# A two-helix minibinder against a DUF177 domain-containing protein

The starting design is a 63-residue minibinder whose two helices lie against the target, a DUF177 domain-containing protein. All structures and effects on binding described here come from a predictive model, not from experiments.

Starting design: NMNLRERRRMRLKKEIVRNTRKIGRLRELMRRARKDRELYGWLQRKLATFSAKLAHAETMLAQ

Target: MKSLKQYSVPHTGLKLGKHQFSFDVDKAFFDEFEYSLVKEGKVKVDLVLDKQETMLILDFKLQGQVYLTCDRCLSEYPQHIEGEDRLIAKFSEDKELEDDSEEVVVLTKNDSEINVSEFIYEMITLSLPYINLCDAPGNTSACDEEMIAKLKELSAEEEENNNTDPRWDALKSIKNN

Folding the sequences together gives this model.
């Protein structure tokens, strides 16, 4: 909780117009998110905060890599990610504006900072591929060939057992027309 | 663009799909590894990890 404080952006003292911020995202960041899909990475996040009279417009760009479990070999590998997104924060004393299914966060006079850690986390998790492979485009890893060989060896043994195990044969009778 | 609520729900839906796929793969591999006690145990621990993540995401999405 305290370690996410570095992702707070003070805005009340800023002049109107654009301001730039940069954040590093690593293991300490992910450790603050219970049950996170990602446990470790190295991601650079650039933020352009455009302060206007009635709102903040926050434009994010991120790039880097996060570690995922490969669907083929089950090893951990670095996955390249990149993305862009926008957050709008409106100045208002009416917090009920946040309930209107709009693209806004509401900042009152008591909200001198805006913490962007959850937004960054969601950018990262939404950018992940559905299928995790060591050698997917943009990645530099290869699958663990010893694990693949072991799994193939086990598959050959299992096929022999399936051919002679009557418990497996029960499913075959369901397919016949 | 999506609002924050819709964005969170999309994240949770992606997590569910991702974890469900991983769990299915792990169960298949465990069946194949029945005779290898060390590999089976290792796969079982990974299955527990992804199962907890799936259950959490499903709980959050239901709210």
């Amino acid at each position: 909780m305290k370690s996410l404080k570095q992702y707070s952006v003070p805005h009340t003292g800023l002049k109107l117009g654009k301001h730039q911020f940069s954040f590093d995202v690593d293991k300490a960041f992910f450790d603050e998110f219970e049950y996170s899909l990602v446990k470790e990475g190295k991601v650079k996040v650039d933020l352009v905060l455009d302060k206007q009279e009635t709102m903040l417009i926050l434009d994010f760009k991120l790039q880097g890599q996060v570690y995922l479990t490969c669907d083929r070999c089950l090893s951990e590998y670095p996955q390249h990610i990149e993305g862009e997104d926008r957050l709008i924060a409106k100045f208002s004393e009416d917090k009920e504006l946040e309930d209107d299914s709009e693209e806004v966060v509401v900042l009152t006079k008591n909200d001198s900072e805006i913490n962007v850690s959850e937004f960054i986390y969601e950018m990262i998790t939404l950018s992940l591929p559905y299928i995790n492979l060591c050698d997917a485009p943009g990645n530099t890893s290869a699958c663990d060939e010893e694990m693949i060989a072991k799994l193939k060896e086990l598959s050959a043994e299992e096929e022999e057992n399936n051919n002679t195990d009557p418990r497996w044969d029960a499913l075959k009778s369901i397919k016949n027309n | 663009n999506m609002n924050l609520r819709e964005r969170r729900r999309m994240r949770l839906k992606k997590e569910i799909v991702r974890n469900t796929r991983k769990i299915g793969r792990l169960r298949e591999l465990m069946r194949r590894a029945r005779k290898d006690r060390e590999l089976y145990g290792w796969l079982q621990r990974k299955l527990a990890t992804f199962s907890a993540k799936l259950a959490h995401a499903e709980t959050m999405l239901a709210q």

Helix 1 supplies most of the interface. Its early turns sit on target F119, E122 and L126, its middle follows the target loop from L128 to Y130, and its later turns pass target D71 and L74 on the way to the helix bearing L151. Helix 2 adds contacts with target M147, L74, T69 and Y35.

Each step makes one substitution in the parent, meaning the best design so far.

## 1. R to Q at position 31

Replacing R with Q at position 31 leaves predicted binding about the same, and the parent stays. Binder R31, late in helix 1, forms a salt bridge with target E158, whereas glutamine finds no lasting partner. Binder R32 also stops packing against target S155. Neither contact appears to contribute much.

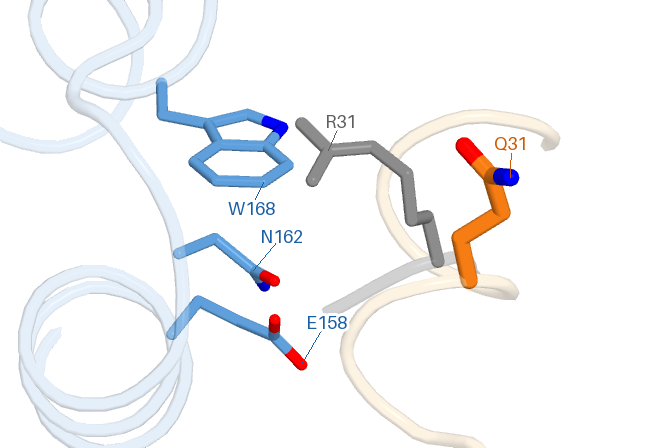
R to Q at position 31 near target E158, N162 and W168, with the old side chain in gray, the new one in orange and target residues in blue. Here and below, any dashes link polar atoms that lie close in one sampled model; the discussion ignores those that don't recur across predictions.

## 2. D to L at position 36

With L in place of D at position 36, the design is far less likely to bind, by the model, and is set aside. Binder D36 sits in the loop between the helices and pairs with target K150. The variant cannot be placed reliably on the target, so the cause is uncertain: the charge pair may matter, or aspartate may help shape the loop.

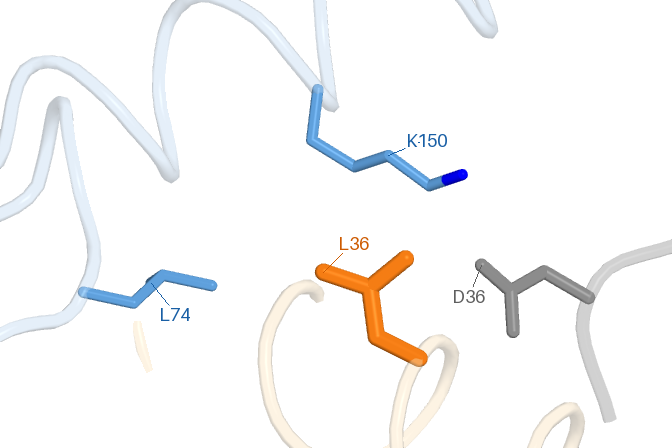
D to L at position 36, overlaid on the parent's pose, with target L74 and K150.

## 3. E to V at position 15

Predicted binding is weaker when E becomes V at position 15, so E stays. In the parent this helix 1 residue rests against target L37, but the variant has no dependable pose to compare. Valine's branched side chain is generally unfavorable in helices, which is one possible reason.

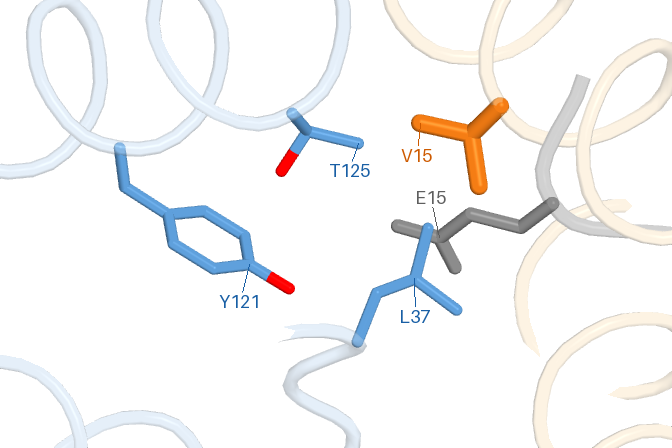
E to V at position 15, with target L37, Y121 and T125.

## 4. R to M at position 11

Changing R to M at position 11 makes predicted binding much stronger, and this variant becomes the parent. Binder R11, in helix 1, lies against target Y121, E122, T125 and L126 and forms a salt bridge with E122. Methionine gives up that bridge while still packing against E122, T125 and L126, suggesting that this patch prefers a flexible nonpolar chain to a charged one.

Nearby, binder E15 shifts from target L37 to T125, binder R18 gains a hydrogen bond to the T125 backbone, and binder R21 meets target D71.

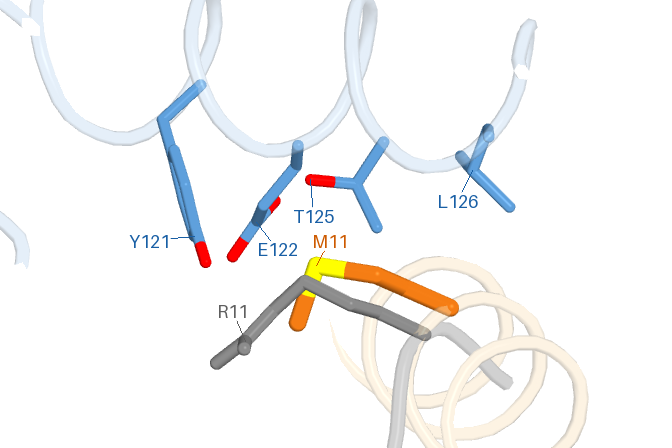
R to M at position 11, with target Y121, E122, T125 and L126.

## 5. K to H at position 22

The model rates K to H at position 22 as far less likely to bind, and the parent is kept. Binder K22, midway along helix 1, forms a salt bridge with target D71 and a hydrogen bond to the backbone of target T69. Histidine touches both and hydrogen-bonds to D71, but loses the bridge and the backbone bond. Binder L26 also leaves target L74. A shorter, mostly neutral ring probably cannot replace lysine's charged tip.

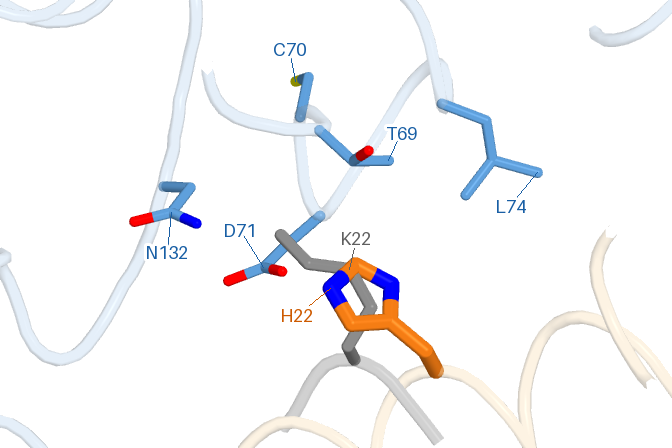
K to H at position 22, with target T69, D71, L74 and N132.

## 6. R to K at position 8

Swapping R for K at position 8 has little effect on predicted binding and is not carried forward. The salt bridge from this helix 1 position moves from target E122 to target E118. With neighboring acidic groups available, either positive side chain seems to serve.

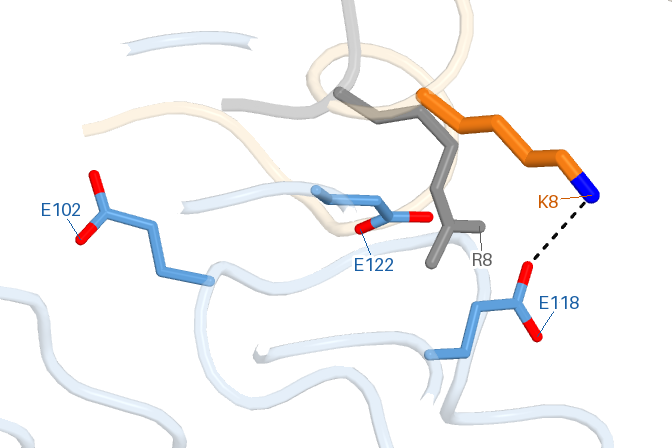
R to K at position 8, with target E102, E118 and E122.

## 7. K to Q at position 22

Substituting Q for K at position 22 gives much weaker predicted binding, so lysine remains. Glutamine hydrogen-bonds to target D71 but has neither the salt bridge nor the contacts with target T69. Farther away, binder L4 loses its packing against target L87 and V104. As with histidine, a neutral hydrogen bond appears to be a poor substitute for the charge pair.

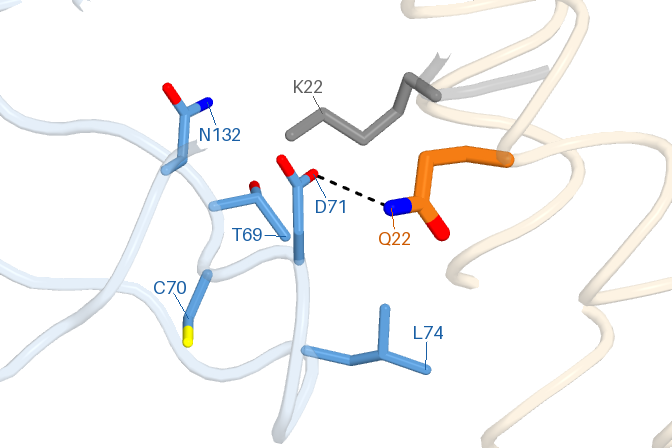
K to Q at position 22, with target T69, C70, D71 and N132.

## 8. A to L at position 33

After A to L at position 33, the design is about as likely to bind as before, by the model, and the parent stands. Alanine, at the end of helix 1, only grazes target L154. Leucine reaches target K150 and L154, while binder R32 loses its packing against target S155. The added bulk brings no evident net benefit.

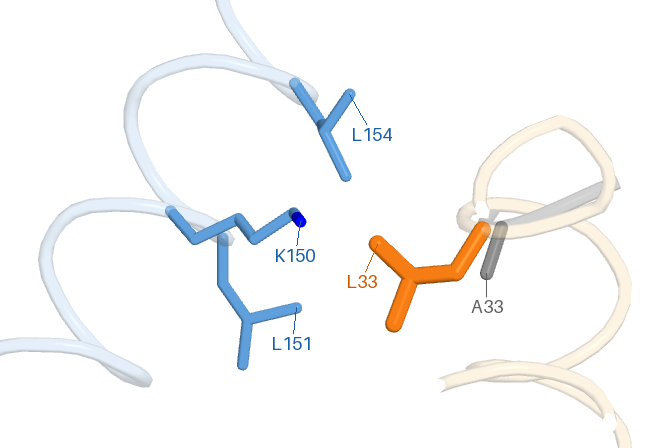
A to L at position 33, with target K150, L151 and L154.

## 9. K to V at position 46

Predicted binding is much weaker with K to V at position 46, and the substitution is dropped. Binder K46, in helix 2, only brushes target L74 and E76 in the parent, and valine makes no stable contact. That small local difference does not explain the result. The effect may be indirect, since binder R18 loses its contact with target L37 and its hydrogen bonds to the backbone of target T125 and L128.

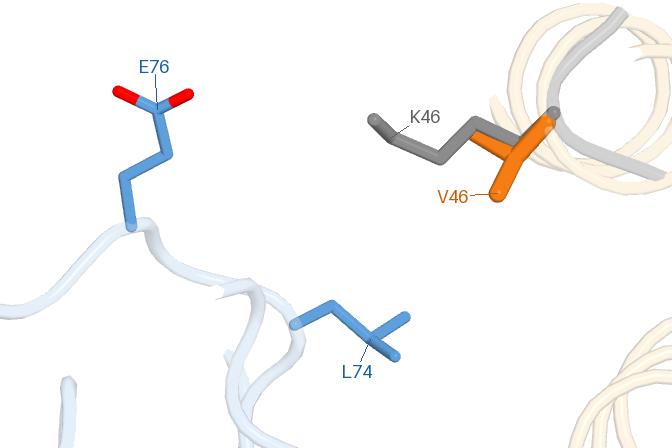
K to V at position 46, with target L74 and E76.

## 10. L to H at position 4

Putting H in place of L at position 4 makes binding far less likely, by the model, so L is retained. At the start of helix 1, binder L4 nestles among target L87, E103, V104 and F119, and its backbone hydrogen-bonds to that of E103. Histidine merely skims target E102, E103 and E122. The polar ring seems poorly suited to this largely hydrophobic site.

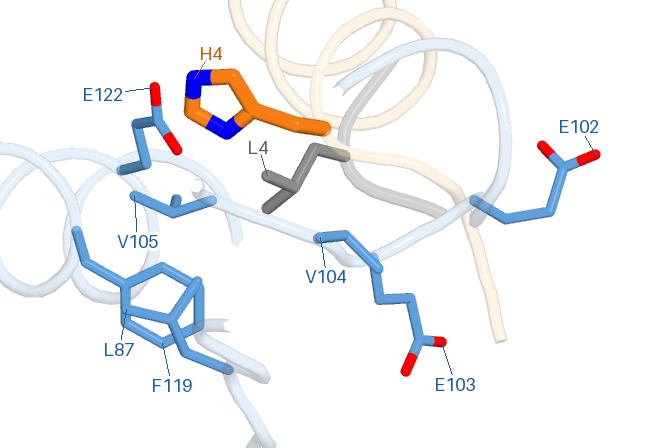
L to H at position 4, with target L87, E103, V104 and F119.

## 11. L to E at position 4

L to E at position 4 greatly weakens predicted binding, leaving the parent in place. Glutamate keeps the backbone bond to target E103 and touches target F119, but loses target L87 and V104 and brings a negative charge close to target E122. Lost hydrophobic packing is the likely cost shared with histidine, and repulsion may add to it.

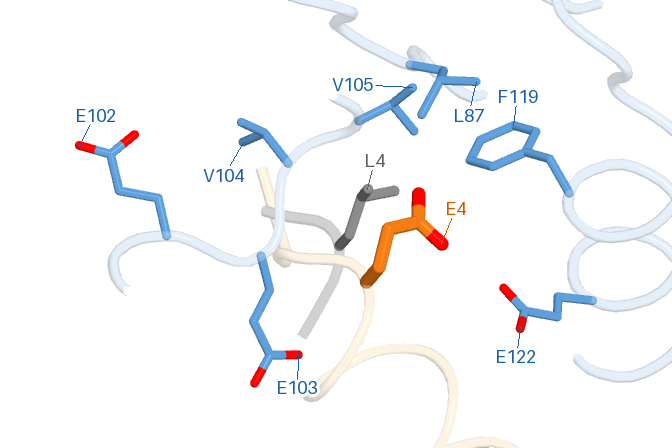
L to E at position 4, with target L87, V104, F119 and E122.

## 12. R to H at position 7

The variant with R to H at position 7 is far less likely to bind, by the model, and is not kept. Binder R7 extends from helix 1 across target F119 and L126 and forms salt bridges with target D85 and E122. The histidine variant's placement is too uncertain to show new contacts. Its short, rigid side chain may be unable to span this surface.

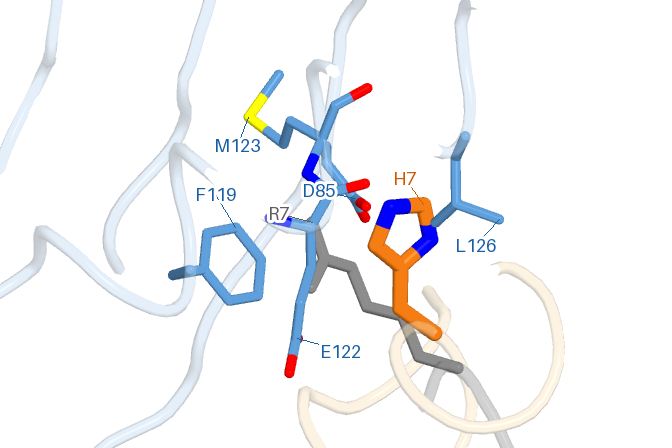
R to H at position 7, overlaid on the parent's pose, with target D85, F119, E122 and L126.

## 13. N to D at position 3

Predicted binding hardly moves with N to D at position 3, and the parent is unchanged. Both residues touch target E103 from the loop before helix 1. Aspartate puts like charges close together, and binder R21 loses contact with target D71, without apparent cost. Water may screen the charges near the chain's end.

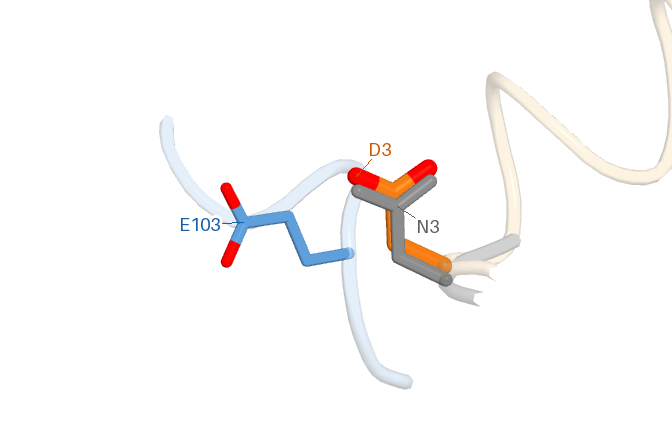
N to D at position 3, with target E103.

## 14. R to M at position 18

With R to M at position 18, the design is far more likely to bind, by the model, and becomes the parent, carrying M11 as well. Binder R18, in helix 1, touches target L37 and L128 and hydrogen-bonds to the backbone of target T125, L128 and P129. Methionine loses those bonds but packs against target L37, L128 and Y130.

Binder K14 now bonds to the backbone of target T125 and L128, while binder F50 loses contact with target L37. Plausibly, methionine suits the nonpolar side chains while lysine takes over part of arginine's polar role.

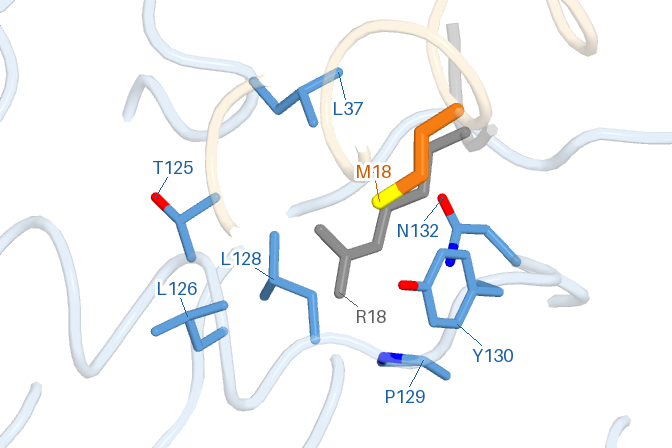
R to M at position 18, with target L37, T125, L128, P129 and Y130.

## 15. R to M at position 7

Exchanging R for M at position 7 leaves predicted binding roughly level, so the parent keeps R. The salt bridges to target D85 and E122 disappear, but methionine preserves the packing against target F119, E122 and L126 and adds target M123. Taken with the histidine result, this suggests that a long, flexible chain matters more here than charge.

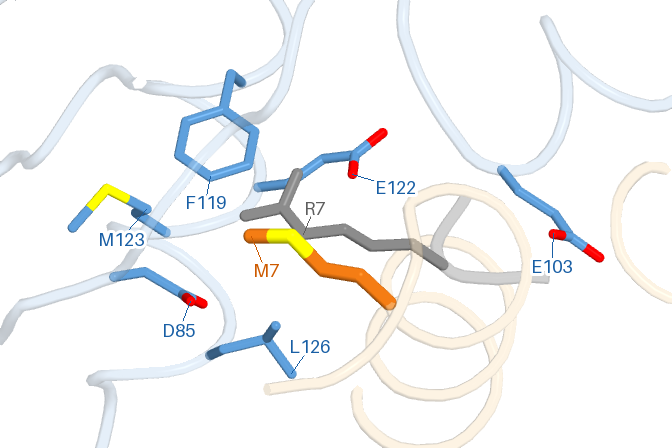
R to M at position 7, with target D85, F119, E122, M123 and L126.

## 16. L to Y at position 39

L to Y at position 39 makes no appreciable difference to predicted binding and is not adopted. Early in helix 2, leucine contacts target M147, whereas tyrosine lies against target K150 and L154. One patch of the target helix seems to be traded for another of similar value.

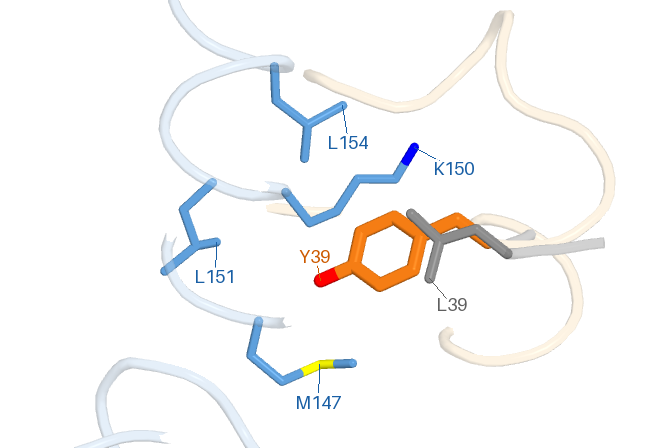
L to Y at position 39, with target M147, K150 and L154.

## 17. K to A at position 53

By the model, K to A at position 53 is about as likely to bind as the parent, which stays. Binder K53, in helix 2, touches target Y35 and S36 and hydrogen-bonds to the S36 backbone. Alanine keeps only Y35. New contacts elsewhere, including binder N19 and K22 against target L37, may offset the loss.

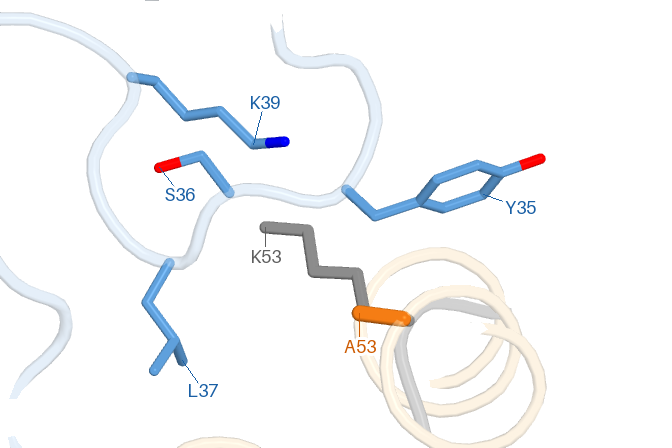
K to A at position 53, with target Y35, S36 and L37.

## The best design and what the target favors

The best design comes from step 14 and carries R to M at positions 11 and 18. Its predicted binding is much stronger than that of the starting design, and its interface is modelled with confidence.

Final design: NMNLRERRRMMLKKEIVMNTRKIGRLRELMRRARKDRELYGWLQRKLATFSAKLAHAETMLAQ

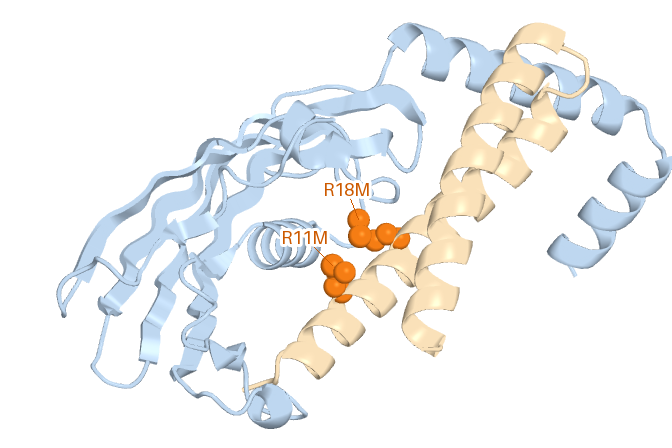
The final complex, with the target in pale blue, the binder in pale orange and the side chains that differ from the start as orange spheres.

The predictions favor a nonpolar stripe along binder helix 1: leucine at position 4 against target L87 and V104, methionine at 11 against target Y121, T125 and L126, and methionine at 18 against target L37, L128 and Y130. Binder position 7 suits a long, flexible side chain, either R or M. Polar contacts accompany the stripe, with binder K22 paired to target D71 and binder K14, itself never varied, bonding to the target backbone.

The predictions disfavor H or E at binder position 4, H at 7, R at 11 or 18, and H or Q at 22. They also favor keeping binder E15, D36 and K46 over the nonpolar replacements tried, for less clear reasons. Binder positions 3, 8, 31, 33, 39 and 53 each tolerate the one substitution tested, with no predicted gain.